The target is a putative DUF788 domain-containing protein from Hamiltosporidium.

Target sequence: MAGTSSKKILKRNNEIIKNLKNLETFVLIVSCILYRPLSINKIMIFIFKSFPELFGIFFIYKSGYRKEKDKEYYVSLDSKGIISMLFDFVYISQITKILTYFYNSFYFLYFILIISIVYEFYFRFKLRK

Starting minibinder sequence: DDEEELSLKAALHLFSSFFDTLGVVASGGSGESVFKKMEKAFDVFQPLQPALDKRLEERREEQ

The predicted pose of the binder on its target:
Amino acid sequence: MAGTSSKKILKRNNEIIKNLKNLETFVLIVSCILYRPLSINKIMIFIFKSFPELFGIFFIYKSGYRKEKDKEYYVSLDSKGIISMLFDFVYISQITKILTYFYNSFYFLYFILIISIVYEFYFRFKLRK
Amino acid sequence: DDEEELSLKAALHLFSSFFDTLGVVASGGSGESVFKKMEKAFDVFQPLQPALDKRLEERREEQ
Repeated sequence: MAGTSSKKILKRNNEIIKNLKNLETFVLIVSCILYRPLSINKIMIFIFKSFPELFGIFFIYKSGYRKEKDKEYYVSLDSKGIISMLFDFVYISQITKILTYFYNSFYFLYFILIISIVYEFYFRFKLRK
Repeated sequence: DDEEELSLKAALHLFSSFFDTLGVVASGGSGESVFKKMEKAFDVFQPLQPALDKRLEERREEQ
């Protein structure tokens, strides 16, 4: 009974992570085609612009497995709450990166991310009514 | 407003850790250094996740 629940969560999480990895691979390939990082400076910029989504993916990957000194357990990655906000952050970061290849403003990327974070906090606060 | 203070502390930590790690990437730091910084940031973030999820659940989603 209880052992099969843990196994089921792990299998579901692995599938979700695989899909997220495949999506990120597709985004990186499209980004390479659009940006064409052919010099070392352009490669560094490519990595720099990809960091927000990679940061979020790392946090999602670690959020499905919790290890404390005396217990380890799995949390479903399709649960609502903070994990779904991490997915939203990743998706917005991926779209924003693609858009920055059409808009050549480094500060515009930061501005959009800051507004998104502020909006998520307002949305959580206002929609409770 | 204690719940909002917790959320603000979590957001400020995420901001600080994000830009700190981004600075390591921009200065050409090793991939291992970036990975370690992200791990440390998550270790601080990890105990905040249950508290944030609890606050969301306490909002009486049944109403």

All structures and binding outcomes here are computed predictions, and none is an experimental measurement.

The first variant carries L14F, P50I and R59E. In the binder, Leu14 only grazes target Phe59, Pro50 rests on target Arg66, and Arg59 sits against the like-charged target Arg128. Predicted binding is improved, and this becomes the parent sequence. Phe14 reaches target Phe55, Phe59, Leu86 and Phe89, Ile50 adds target Glu68, and Glu59 forms a salt bridge with Arg128. Filling a hydrophobic hollow and turning repulsion into attraction could both help, outweighing a few contacts lost along helix 2.

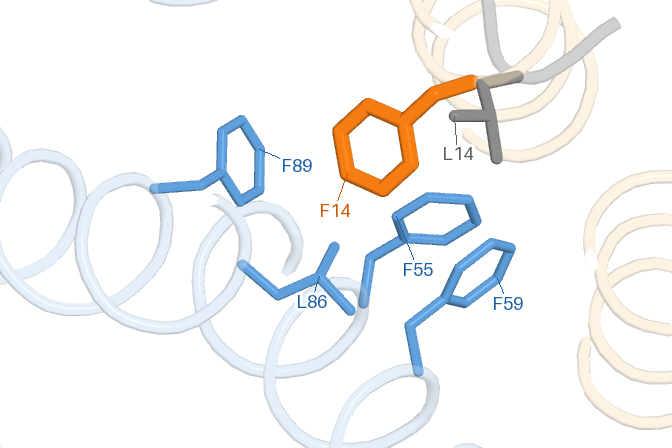
L14F with target Phe55, Phe59, Leu86 and Phe89, showing the old side chain in gray, the new in orange and target residues in blue. Here and below, any dashes link polar atoms that lie close in one sampled model; the discussion ignores those that don't recur across predictions.

L22H and A26G alter helix 1, where Leu22 lies against target Phe48 and Phe51, and Ala26 against Phe48. The variant is strongly disfavored by the calculation, which finds no reliable pose. Both substitutions reduce hydrophobic surface facing Phe48, which this parent may depend on, and glycine can also loosen a helix.

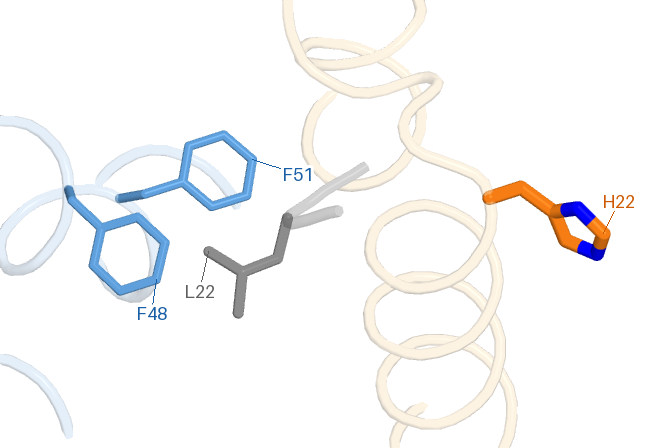
L22H laid onto the parent's pose, with target Phe48 and Phe51.

Next, L22H is paired with E57A, so the leucine beside target Phe48 and Phe51 changes along with a helix 2 glutamate that has no stable target contact. Predicted binding is sharply reduced, and the binder's placement is uncertain. The shared histidine is the likelier cause in this sequence background, although it is not tested alone.

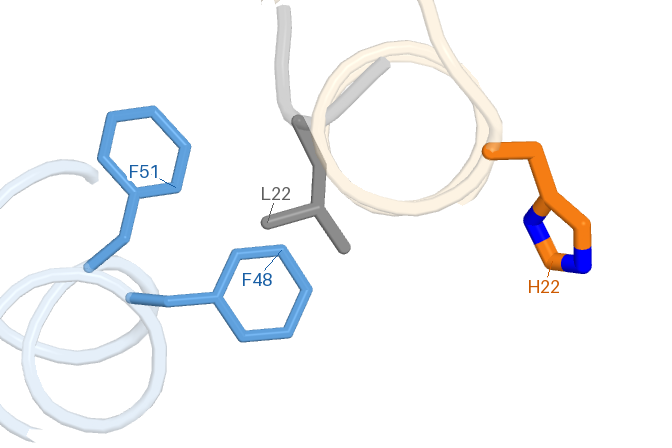
L22H superposed on the parent's pose, beside target Phe48 and Phe51.

D1P, L8M and L56E lie toward the binder's ends. Asp1 brushes target Lys129, Leu8 has no lasting contact, and Leu56 leans on target Phe125. Predicted binding is essentially unchanged, so the parent sequence is kept. Pro1 makes no steady contact, Met8 meets target Tyr122, and Glu56 pairs with target Arg124 while staying on Phe125. These added contacts at the margin bring no evident benefit.

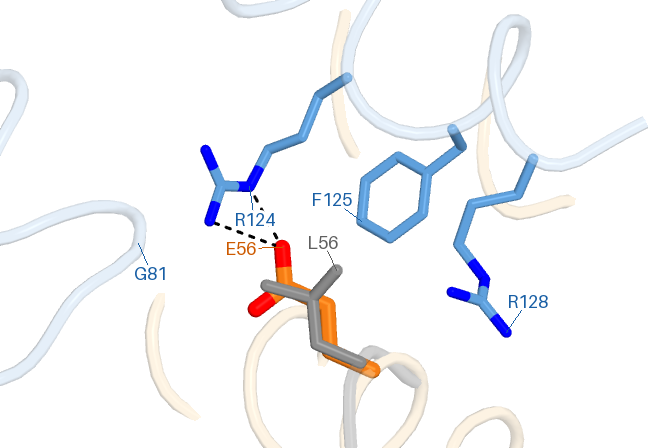
L56E with target Gly81, Arg124, Phe125 and Arg128.

F14Y, F15W and F45R replace three binder phenylalanines. Phe14 sits among target Phe55, Phe59, Leu86 and Phe89; Phe15 contacts target Phe89, Ile114, Ile117 and Val118; and Phe45 touches target Phe59 and Ile82. The variant underperforms badly in silico and has no dependable pose. A hydroxyl, a larger ring and a positive charge all enter hydrophobic surroundings, and any of them could be responsible.

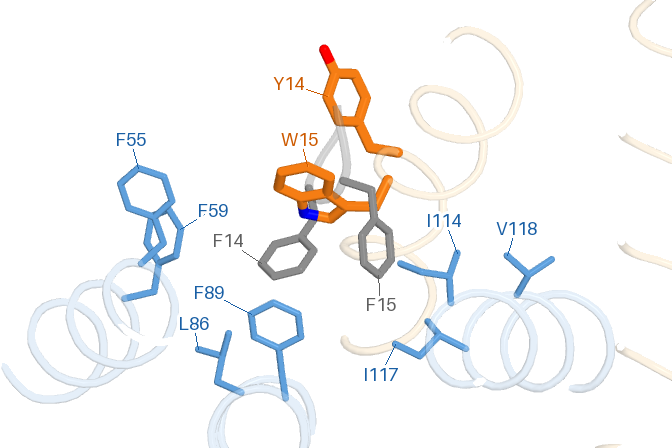
F15W and F14Y with target Phe55, Phe59, Leu86, Phe89, Ile114, Ile117 and Val118.

In the variant with T21V, V24A and F42H, the outgoing Thr21 touches target Phe51, Val24 has no regular partner, and Phe42 lies across target Phe59, Lys62 and Ser63. The calculation disfavors the combination. Val21 adds target Phe55 and Ala24 stays clear, but His42 loses Ser63. Binder Val25 and Met38 also leave target Phe51, and Phe15 leaves target Phe89. The smaller, more polar ring at 42 may support the interface less well.

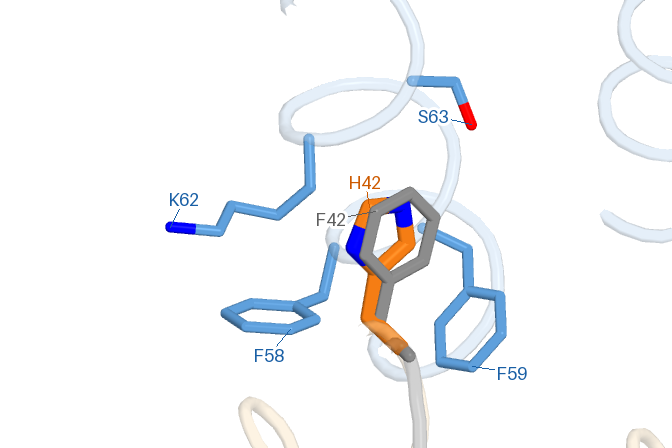
F42H with target Phe58, Phe59, Lys62 and Ser63.

A10W, A11H and F18M all fall in helix 1. Ala10 skims target Phe121, Ala11 rests against it, and Phe18 is surrounded by target Phe51, Pro52, Phe55 and Phe89. Predicted binding falls steeply, with no well-defined complex. Methionine may be a poor stand-in for a ring in this aromatic cluster, while tryptophan and histidine may be too bulky or polar beside Phe121.

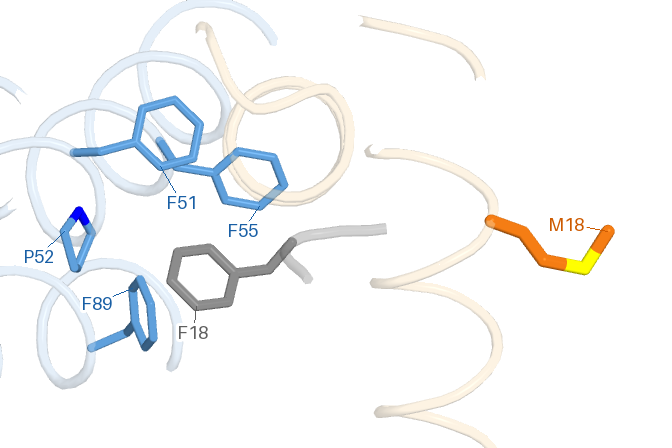
F18M placed on the parent's pose, with target Phe51, Pro52, Phe55 and Phe89.

E4Y, S17V and D53P touch both helices. Binder Glu4 lies on target Lys126, Ser17 just reaches target Phe55, and Asp53 has a salt bridge to target Arg66. This variant is heavily disfavored by the calculation. The pose shifts, with Tyr4 on target Phe121 and Phe125 and Val17 against Phe55. Pro53 loses the salt bridge, and binder Gln46, Ile50 and Leu52 lose contacts too. Proline lacks a backbone NH and probably distorts helix 2.

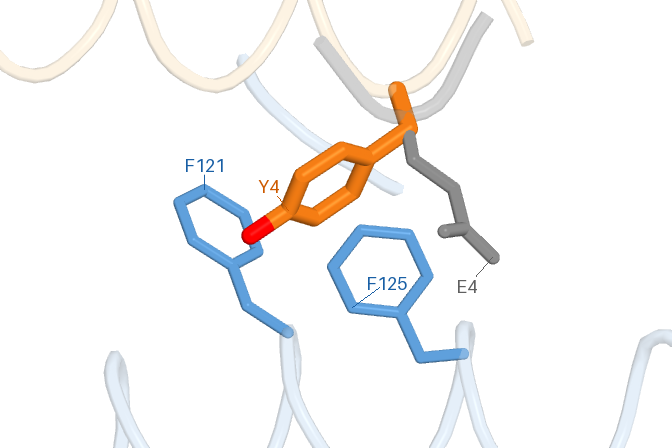
E4Y with target Phe121 and Phe125, the old binder laid onto the new pose.

A11D and L22I change the binder alanine against target Phe121 and the leucine against target Phe48 and Phe51. Predicted binding is greatly reduced, and no trustworthy pose emerges. Burying a carboxylate against a hydrophobic surface is the more obvious cost, though isoleucine's branching could also alter the fit.

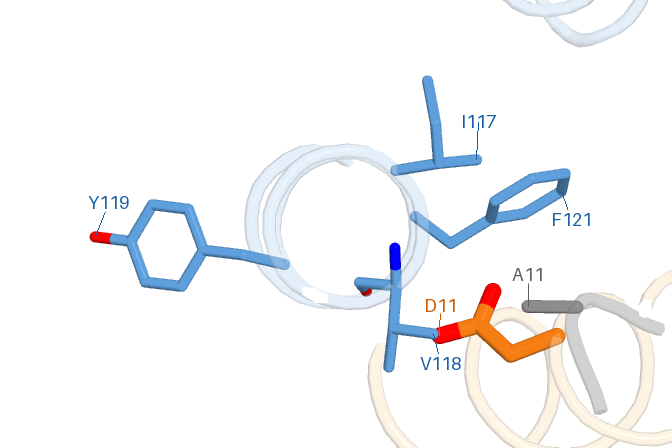
A11D overlaid on the parent's pose, with target Ile117, Val118, Tyr119 and Phe121.

With F18N and A26V, the substitutions fall on Phe18, amid target Phe51, Pro52, Phe55 and Phe89, and on Ala26, next to target Phe48. The variant underperforms by a wide margin in silico and cannot be placed with confidence. A small polar amide would leave the aromatic cluster poorly filled. Both variants that remove Phe18 fare badly, suggesting that its ring matters, though each has other substitutions.

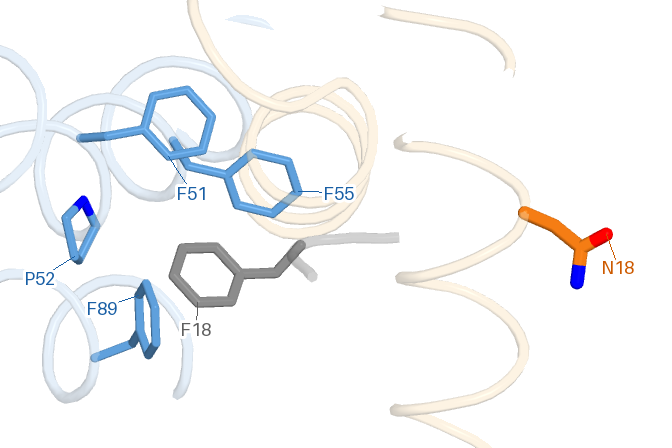
F18N laid onto the parent's pose, with target Phe51, Pro52, Phe55 and Phe89.

D2S, A11I and T21V come next. Binder Asp2 has no persistent contact, Ala11 touches target Phe121, and Thr21 touches target Phe51. The variant outperforms the parent sequence in silico and replaces it. Ser2 remains free, Ile11 spans target Ile117 and Phe121, and Val21 spans Phe51 and target Phe55. Added aliphatic surface plausibly suits both hydrophobic sites. T21V also appeared alongside F42H and V24A, which points to those partners as the source of that earlier loss.

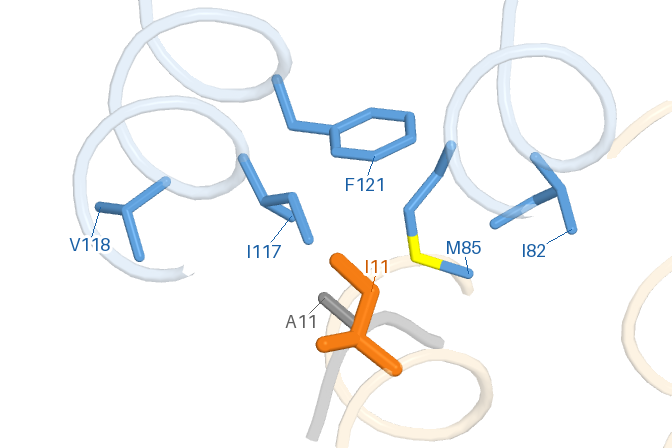
A11I with target Ile82, Met85, Ile117, Val118 and Phe121.

L22H is now combined with Q49M. Leu22 still contacts target Phe48 and Phe51, while Gln49 in helix 2 hydrogen-bonds to target Ser63 and touches target Ile82. The calculation favors this variant, making it the new parent sequence. His22 hydrogen-bonds to the backbone of Phe48 and lies against Phe48, Phe51 and target Pro52. Met49 gives up the hydrogen bond and rests on target Arg66 and Ile82. The contacts do not explain why histidine fared so differently before; Ile11, Val21 or Met49 may steady the pose enough for its hydrogen bond to form.

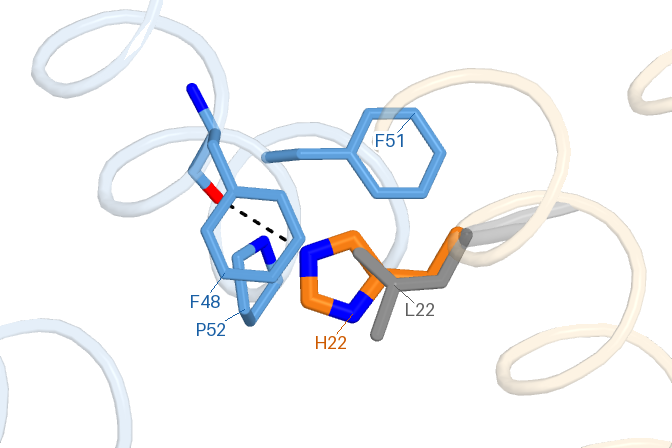
L22H with target Phe48, Phe51 and Pro52.

For L8Y, A41I and D53E, the original Leu8 lightly touches target Phe121, Ala41 sits against target Phe59, and Asp53 makes a salt bridge with target Arg66 and a hydrogen bond with target Tyr73. Predicted binding is much reduced, leaving the pose unresolved. Isoleucine may crowd Phe59, and glutamate keeps the charge but may overreach its partners. The tyrosine's part is unclear.

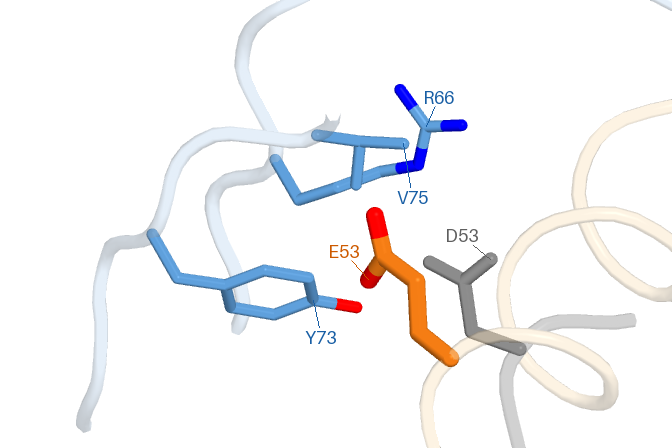
D53E superposed on the parent's pose, with target Arg66, Tyr73 and Val75.

Another variant joins L8Y with F14W and I50V. Leu8 is at the edge of target Phe121, Phe14 is enclosed by target Phe55, Phe59, Met85, Leu86 and Phe89, and Ile50 rests on target Arg66 and Glu68. It is strongly disfavored by the calculation, with no settled binding mode. Tryptophan may overfill a hollow that accommodates phenylalanine, but L8Y is common to this loss and the previous one and could contribute.

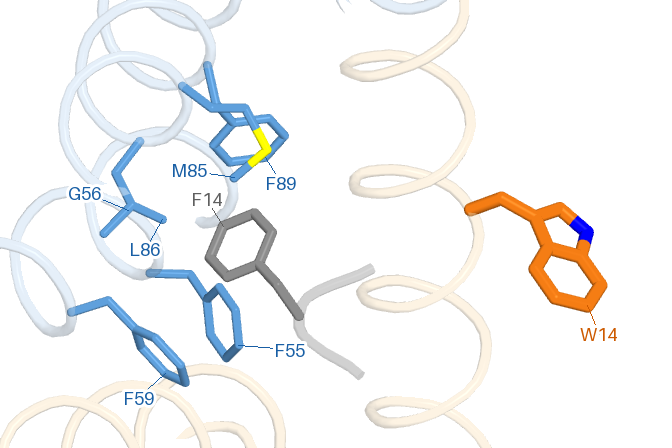
F14W placed on the parent's pose, with target Phe55, Gly56, Phe59, Met85, Leu86 and Phe89.

V25M, F35Y and M38W enlarge residues near the turn between the binder's helices. Val25 contacts target Phe48 and Phe51, Phe35 contacts target Phe58, and Met38 lies on Phe51, target Phe55 and Phe58. In silico, the variant falls far below the parent sequence. Tyr35 keeps Phe58, but Met25 loses Phe48, and Trp38 trades Phe51 for target Leu54. Binder Phe18 and Val21 also come away from Phe51, and Val21 from Phe55, suggesting that the added bulk wedges helix 1 off the target.

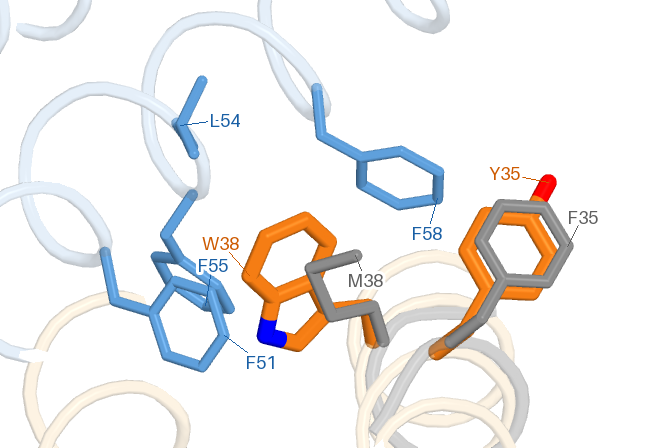
M38W and F35Y with target Phe51, Leu54, Phe55 and Phe58.

H22F, Q46T and D53M each replace a hydrogen-bonding residue. Binder His22 bonds to the backbone of target Phe48, Gln46 to that of target Tyr65, and Asp53 pairs with target Arg66 and Tyr73. Predicted binding drops markedly, and no credible pose is found. Phenylalanine and methionine cannot reproduce those polar interactions, and threonine is probably too short. Such bonds may help fix the binder's position on a largely hydrophobic surface.

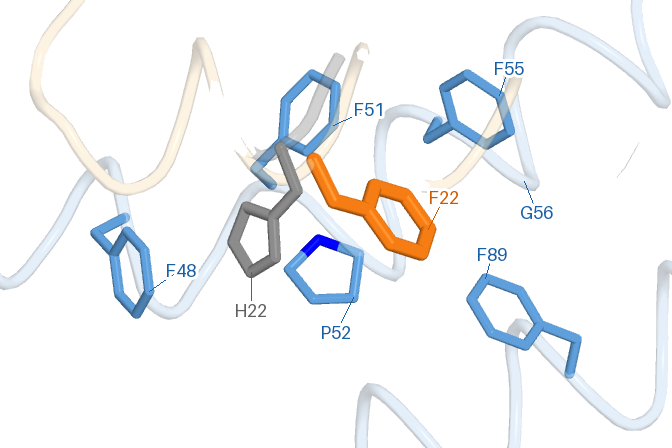
H22F overlaid on the parent's pose, with target Phe48, Phe51, Pro52, Phe55, Gly56 and Phe89.

S17F and V25Q act on helix 1, where Ser17 is scarcely in contact with target Phe55 and Val25 lies against target Phe48 and Phe51. The calculation strongly disfavors the pair and gives no reliable complex. There may be no room for a ring at 17, and glutamine brings a polar amide to an aromatic patch.

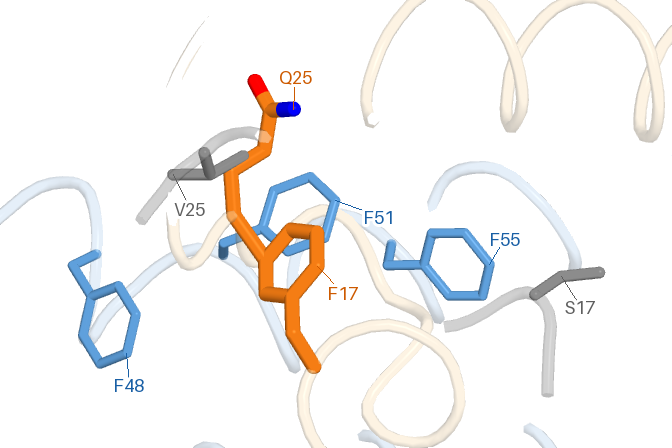
V25Q and S17F laid onto the parent's pose, with target Phe48, Phe51 and Phe55.

E3P, F42Y and E57A are made together. Binder Glu3 forms salt bridges with target Arg124 and Arg128, Phe42 covers target Phe59, Lys62 and Ser63, and Glu57 has no steady partner. Predicted binding is improved, and the substitutions are carried forward. Tyr42 retains the ring contacts and adds a hydrogen bond to the backbone of Lys62, a plausible source of the gain. Pro3 and Ala57 make no stable contact, and binder Gln46 loses its bond to target Tyr65, so neither that bond nor the Glu3 salt bridges appear essential. Proline is probably easier to accept at the start of a helix than within one.

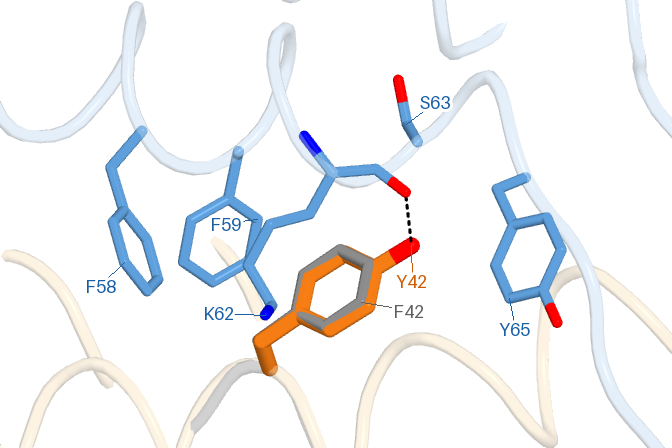
F42Y with target Phe58, Phe59, Lys62, Ser63 and Tyr65.

This variant is the best overall. It has a confidently modelled interface and far outperforms the starting design in silico, carrying D2S, E3P, A11I, L14F, T21V, L22H, F42Y, Q49M, P50I, E57A and R59E.

Final sequence: DSPEELSLKAILHFFSSFFDVHGVVASGGSGESVFKKMEKAYDVFQPLMIALDKRLAEEREEQ

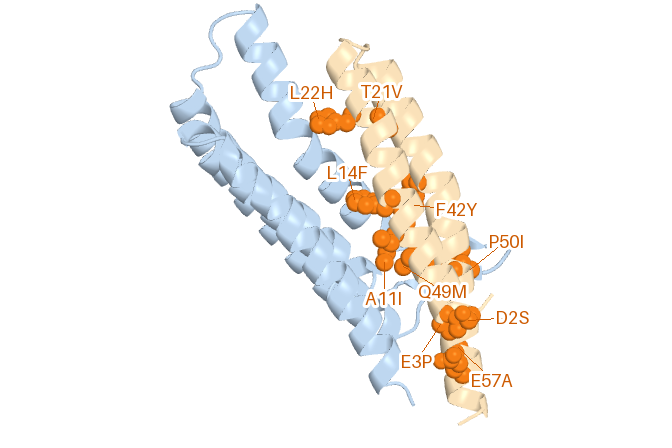
The whole final complex, with the target pale blue, the binder pale orange and side chains that differ from the start as orange spheres.

The predictions favor a closely fitted hydrophobic face against the target's phenylalanine-rich helices, though substitutions came in groups and individual roles remain inferences. Binder Phe14, Phe15 and Phe18 form the center, around target Phe55 and Phe89, and Phe45 covers target Phe59 and Ile82. Aliphatic side chains complete the face: Ile11 against target Ile117 and Phe121, Val21 and Val25 against target Phe51, Met38 against target Phe55 and Phe58, and Met49 against Ile82.

Around that face, the calculation favors rings that also hydrogen-bond to the target backbone: Tyr42 at target Lys62 and, only in the later sequence background, His22 at target Phe48. It also favors complementary charges, with binder Asp53 at target Arg66 and Glu59 at target Arg128. The disfavored variants suggest avoiding polar or charged side chains at binder positions 11, 18, 25 and 45, rings larger than phenylalanine at 14 and 15, extra bulk at 17, 38 and 41, and proline within helix 2 at 53.